The target is a PIN domain-containing protein from Thiothrix. Its site spans several helices and the adjoining strands and loops, a surface of aromatic and aliphatic side chains interspersed with polar and acidic ones.

Target sequence: MRNVLLDANLLIGVFDTHDSKAETYFERLLAEEANLAITPLIRYEVLCGIKWHKQDDYQFINEQLATFGLFQITSEVAELAENLFRFSQYKNIKIPDKKKYKFDIFHFAAAKYYALEIETFDGDFEQLERLYADYRQEVTA

The starting design is a 65-residue minibinder that meets this surface with two helices: MKMTAAEMIAEAFRRASRRQALLLKFLAELREFLKSSGGPGNPEDYPEYRRFRRKFLRELRELDR

The two are predicted to dock like this:
Amino acid sequence: MRNVLLDANLLIGVFDTHDSKAETYFERLLAEEANLAITPLIRYEVLCGIKWHKQDDYQFINEQLATFGLFQITSEVAELAENLFRFSQYKNIKIPDKKKYKFDIFHFAAAKYYALEIETFDGDFEQLERLYADYRQEVTA
Amino acid sequence: MKMTAAEMIAEAFRRASRRQALLLKFLAELREFLKSSGGPGNPEDYPEYRRFRRKFLRELRELDR
Repeated sequence: MRNVLLDANLLIGVFDTHDSKAETYFERLLAEEANLAITPLIRYEVLCGIKWHKQDDYQFINEQLATFGLFQITSEVAELAENLFRFSQYKNIKIPDKKKYKFDIFHFAAAKYYALEIETFDGDFEQLERLYADYRQEVTA
Repeated sequence: MKMTAAEMIAEAFRRASRRQALLLKFLAELREFLKSSGGPGNPEDYPEYRRFRRKFLRELRELDR
């Protein structure tokens, strides 16, 4: 059984924009009976773009998101995210978009803290996996 | 004592599993409807979409009782 942290762009594609590629991808995850997770930060990313007067759509998408496991951004998750970012700077890793990277680190930290798999629709967490392996070596040695 | 990460994971997903099955059912029914309607399209363009939404929400609330 896979425990998967969902990508906000995937969920936007499924619930808001009705993108057929996103829908096919997501239905595959559901058919595999994967355990699907979000965090409040992912929820924020999905819901914050819904126009103020579209209350029915907000409520409907919110109810759909409520079908997933909700994993809190705890102080422990934040500390891991902080340490991974600080460690990335120590390692002189090039970061073209620091805002996106800080969000990605938070999602990555939550995934590692809760032992969730990150399934990306359009992203790549391979660099963060390598950073994390080096980080673990540094702090557990 | 507070829950371990493993216990938090198990509890979070125990609640979600039946809801995910309803979500899969909803998406499958909607996809089949859109296919039978002759092509790609935004489900918001079809009045039947609101009926699919209401059915899903009703079934979800029945699970919560």

Every effect on binding described here, like every structure, comes from computation rather than experiment. Each candidate carries one substitution and is compared with the reference, the best design up to that point.

## Candidate 1: F26->M

Once F26->M is made, the predicted interaction with the target weakens. In the starting design, this phenylalanine on the binder's first helix rests against target F60. The methionine candidate cannot be placed reliably, so we can only infer that the ring is missed. The starting design remains the reference.

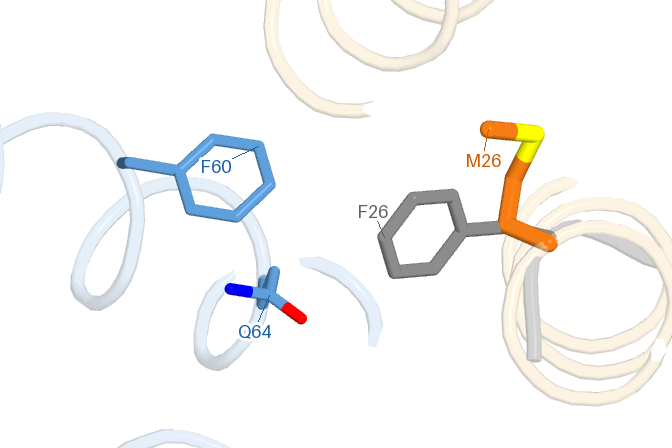
Binder F26->M near target F60 and Q64, with the old side chain gray, the new one orange and target residues blue. Here and below, any dashes link polar atoms that lie close in one sampled model; the description keeps to bonds found in a majority of the models.

## Candidate 2: E44->F

With E44->F, predicted affinity slips. The glutamate sits in a binder loop close to target D57, so removing its like charge might seem helpful. The resulting complex is too uncertain to explain why phenylalanine fares worse, and E44 stays.

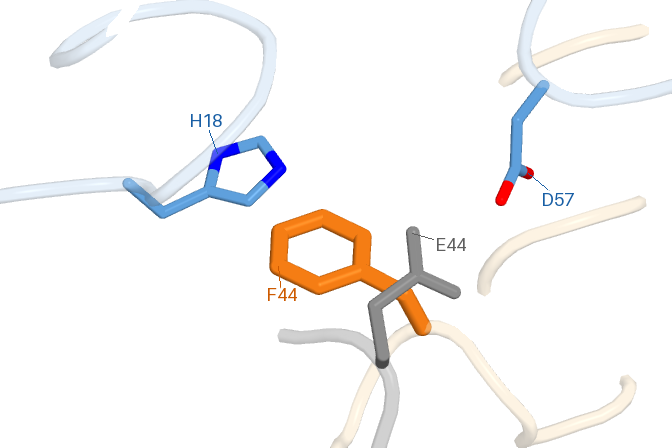
Binder E44->F with target H18 and D57.

## Candidate 3: R31->Y

Against the reference, R31->Y lowers computed affinity. The arginine, on the first helix, lies along target E27 and forms a salt bridge with it. Tyrosine has no positive charge to offer, a plausible cause, although the model gives no trustworthy view of its contacts. The substitution is dropped.

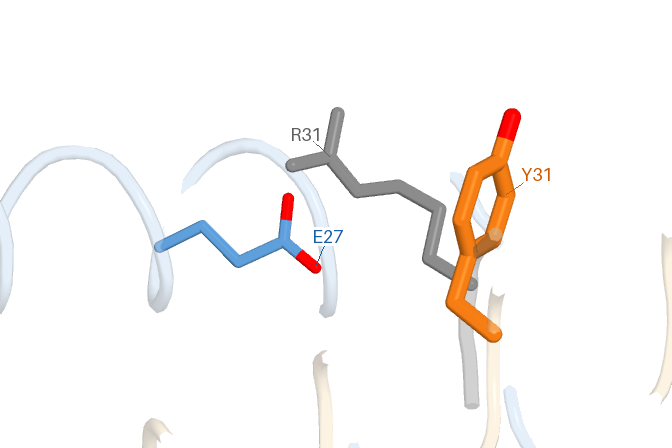
Binder R31->Y beside target E27.

## Candidate 4: L24->I

L24->I is predicted to bind about as well as the reference. Either isomer reaches target L30 from the first helix, so that contact seems indifferent to where the side chain branches. Binder Q20 loses its hydrogen bond to the backbone of target L36, without evident cost. The reference is unchanged.

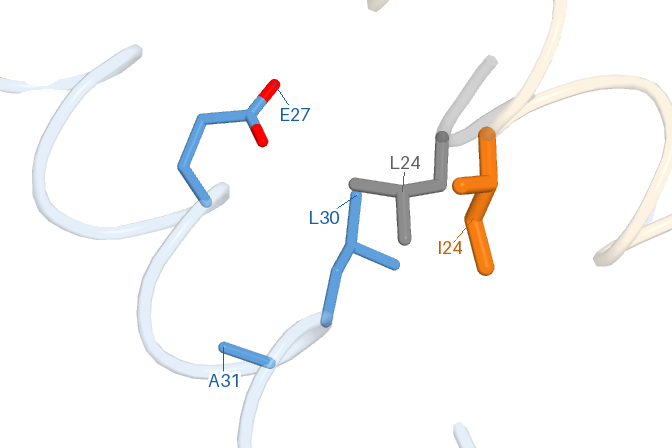
Binder L24->I with target E27, L30 and A31.

## Candidate 5: L27->M

The modelled affinity of the L27->M candidate increases. Methionine touches the same target residues as leucine, F26 and E27, and its flexible, unbranched chain may let the first helix settle differently. Elsewhere, binder L60 gains contact with target T67, while binder A16 leaves target F68 and binder R31 keeps only its salt bridge to E27. No single contact clearly explains the gain. This candidate becomes the reference.

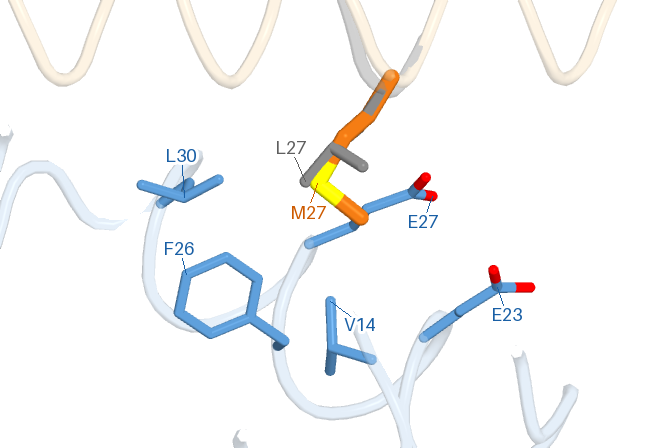
Binder L27->M among target V14, E23, F26, E27 and L30.

## Candidate 6: S17->R

S17->R behaves in the prediction much like the reference. Neither serine nor the far longer arginine finds a steady target partner from this first-helix position. Binder A16 regains target F68 and binder L23 loses target L30, with no clear net effect. Serine is retained.

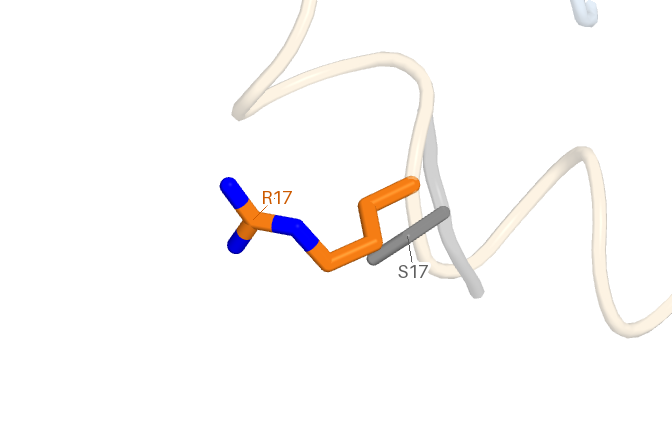
Binder S17->R, with no target residue near enough to be drawn.

## Candidate 7: R31->N

Once R31->N is made, the modelled interaction is undermined. Asparagine still reaches target E27, but a neutral hydrogen bond replaces the salt bridge, and the return of binder A16 to target F68 does not compensate. Together with the tyrosine result, this suggests that charge matters here. Arginine stays.

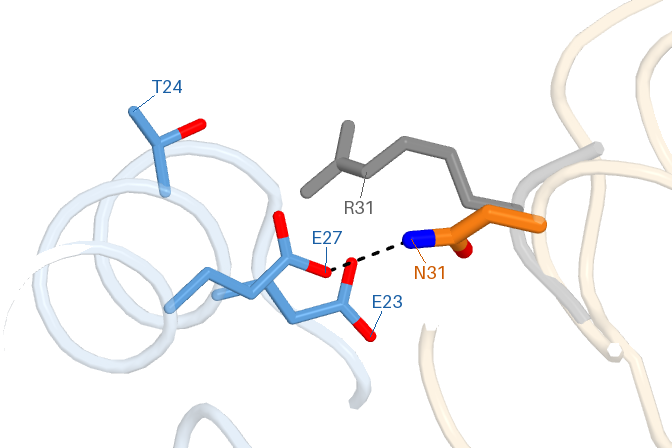
Binder R31->N near target E23, T24 and E27.

## Candidate 8: L23->V

Where L23->V is made, expected affinity falls. From the middle of the first helix, leucine reaches into a hydrophobic cluster of target F15, F26, L30 and F68. Valine keeps only F26 of these and picks up target T67. It is probably too short to fill the space, and is not carried forward.

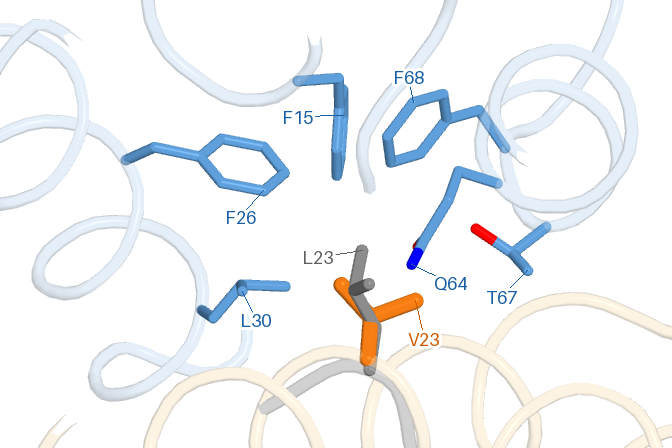
Binder L23->V among target F15, F26, L30, Q64, T67 and F68.

## Candidate 9: I9->Q

With the reference as the baseline, I9->Q raises predicted affinity. Isoleucine, early in the first helix, simply leans on target F71. Glutamine preserves that contact and adds hydrogen bonds to target N3 and the backbone of target Y114 and A115. Its amide can both donate and accept, which likely suits these polar groups bordering the aromatic patch.

Binder A5 also gains target Y113 and Y114, and binder A16 regains target F68. In exchange, binder L23 loses target L30, and binder R53 its salt bridge to target D57. Q9 joins M27 in the reference.

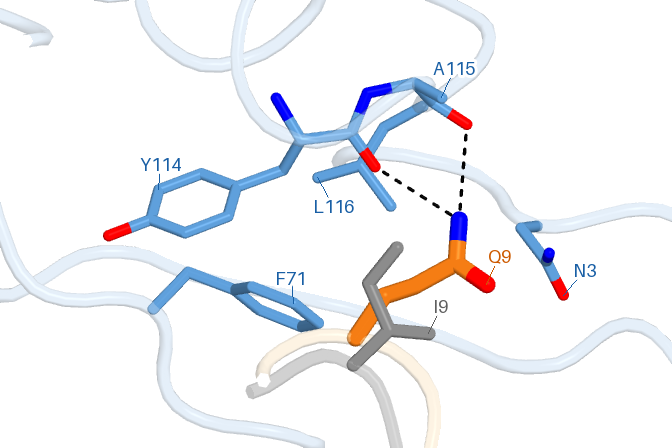
Binder I9->Q with target N3, F71, Y114, A115 and L116.

## Candidate 10: L24->K

Versus the reference, L24->K is predicted to bind better. Lysine's methylene chain maintains the contact with target L30, while its amino group forms a salt bridge with target E33. Since isoleucine offered only the L30 contact and made little difference, the added charge pair is the likely benefit. K24 is carried forward.

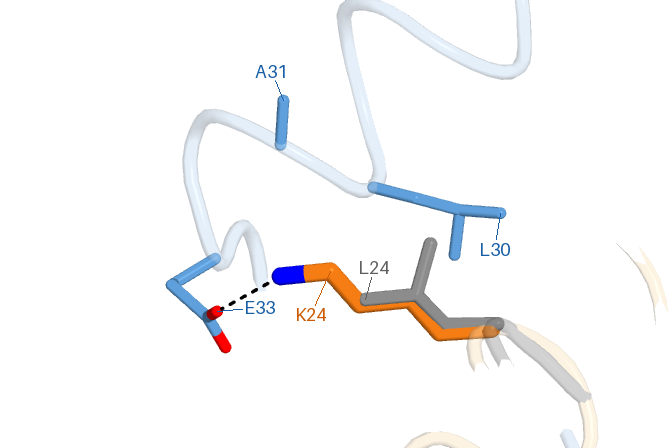
Binder L24->K beside target L30, A31 and E33.

## Candidate 11: R31->K

The computed affinity of the R31->K candidate is essentially maintained. Lysine preserves the salt bridge to target E27 and also lies against that residue. Of the replacements tried here, only this positively charged one matches arginine, which supports the electrostatic reading. The reference keeps R31.

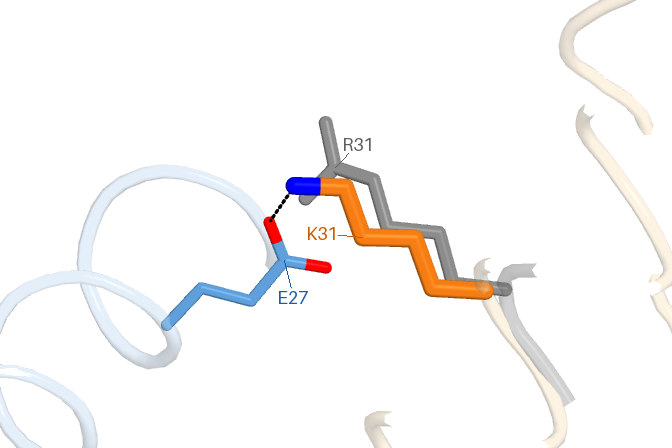
Binder R31->K next to target E27.

## Candidate 12: F26->M

F26->M, now made alongside Q9, K24 and M27, again gives a weaker predicted binder. This time the methionine can be placed, and it only grazes target F60 and Q64, whereas phenylalanine sits against F60. A broad aromatic face apparently suits that ring better than a thin chain.

Binder R53 recovers its salt bridge to target D57, binder L23 loses target Q64, and binder L60 shifts from target T67 to E63. Phenylalanine stays.

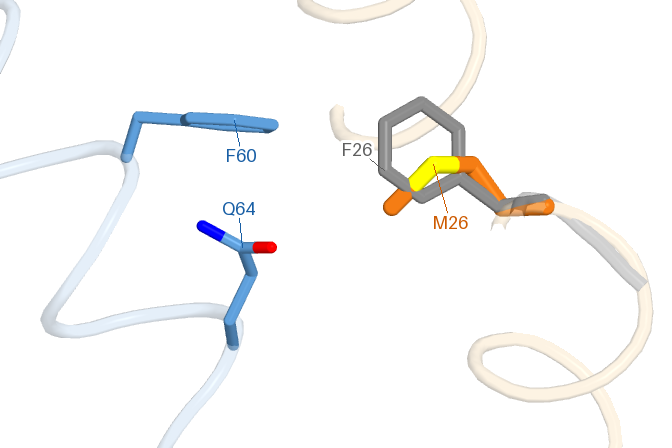
Binder F26->M with target F60 and Q64.

## Candidate 13: F13->V

Once F13->V is made, the predicted interaction is severely weakened. This first-helix phenylalanine nestles among target N3, N35, L36, A37, G69, F71 and L116. Valine reaches only N35, presumably leaving the pocket largely empty.

The losses spread: binder Q9 gives up its hydrogen bond to target N3, and binder L23 and L60 lose target Q64 and T67, respectively. Restored contacts from binder M27 to target E27 and binder R53 to target D57 fall well short of compensating. F13 is kept.

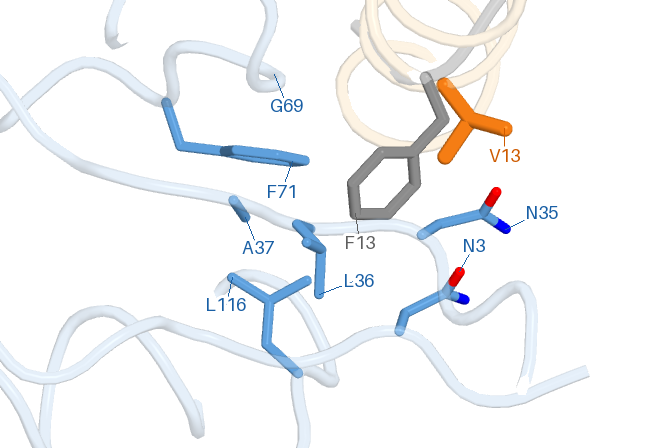
Binder F13->V among target N3, N35, L36, A37, G69, F71 and L116.

## Candidate 14: A5->I

With A5->I, modelled affinity is about preserved. Near the start of the first helix, alanine touches target Y113, and the larger isoleucine reaches Y114 too. Binder R53 regains its salt bridge to target D57, but binder L23 loses target Q64 and T67, so the changes may cancel. The reference stands.

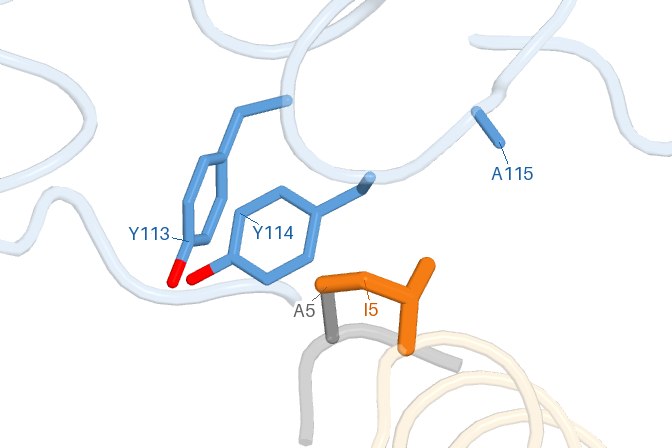
Binder A5->I near target Y113, Y114 and A115.

## Candidate 15: F56->L

F56->L keeps predicted affinity near the baseline. On the second helix, phenylalanine contacts target F60 and Q64. Leucine holds only F60, and binder L23 loses target F15. An aliphatic side chain seems sufficient at this position, but it brings no gain and is not adopted.

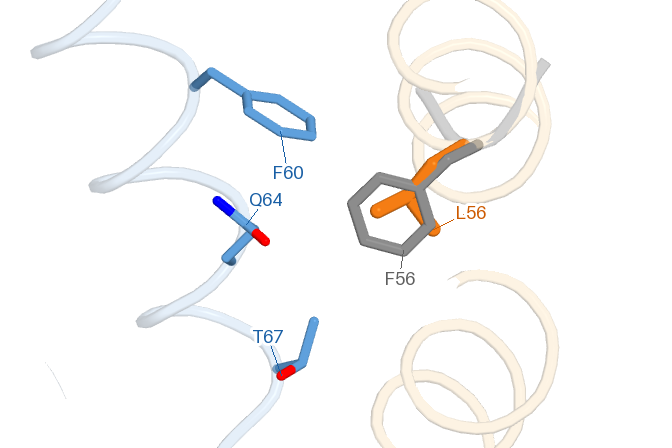
Binder F56->L with target F60, Q64 and T67.

## Candidate 16: A12->R

A12->R behaves as a poorer binder in the model. Both side chains touch target F71 from the first helix, but with arginine, binder Q9 loses its own F71 contact, binder A5 leaves target Y113, and binder K2 loses a salt bridge to target E76. New packing of binder Q9 on target N3 and binder M27 on target E27 does not offset this. The extra bulk may unsettle the binder's N-terminal end, and alanine stays.

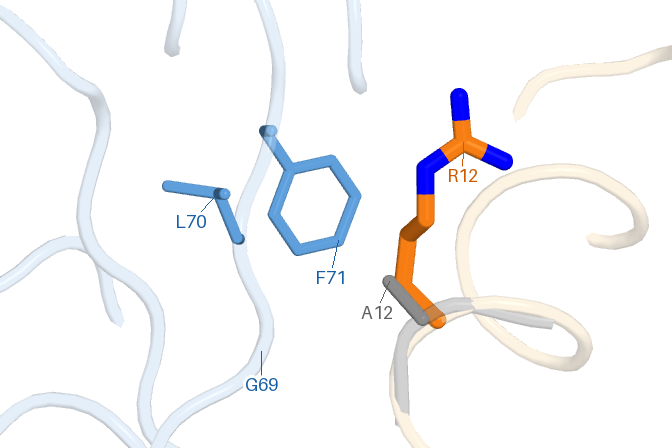
Binder A12->R beside target G69, L70 and F71.

## The resulting design

The best design is candidate 10, which combines L27->M, I9->Q and L24->K. It is predicted to bind far better than the starting design, and its interface is modelled with confidence.

Final sequence: MKMTAAEMQAEAFRRASRRQALLKKFMAELREFLKSSGGPGNPEDYPEYRRFRRKFLRELRELDR

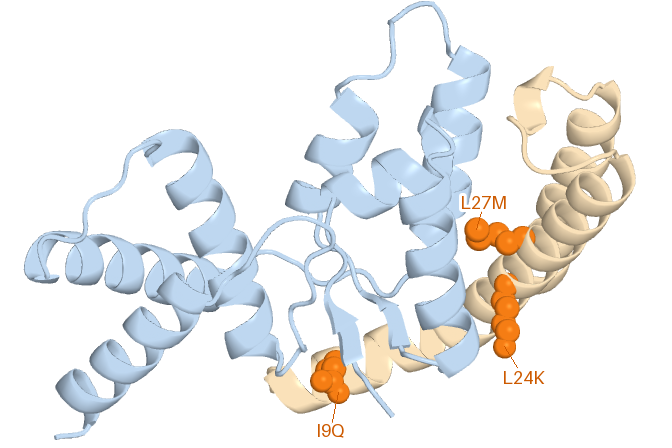
The whole final complex, with the target pale blue, the binder pale orange and side chains that differ from the start as orange spheres.

The predictions favor a first helix anchored by large hydrophobic side chains: binder F13 in the pocket around target N35 and F71, binder L23 against target F15, F26 and F68, and binder F26 against target F60. Methionine is preferred to leucine at binder position 27, while position 56 on the second helix accepts either phenylalanine or leucine.

Around that core, they favor polar side chains with definite partners: glutamine at binder position 9 for target N3 and the nearby backbone, lysine at 24 for target E33, and arginine or lysine at 31 for target E27. In the binder, they argue against shrinking F13 or L23, trading the ring at 26 for methionine, neutralizing 31, crowding 12 with arginine, or putting phenylalanine at 44.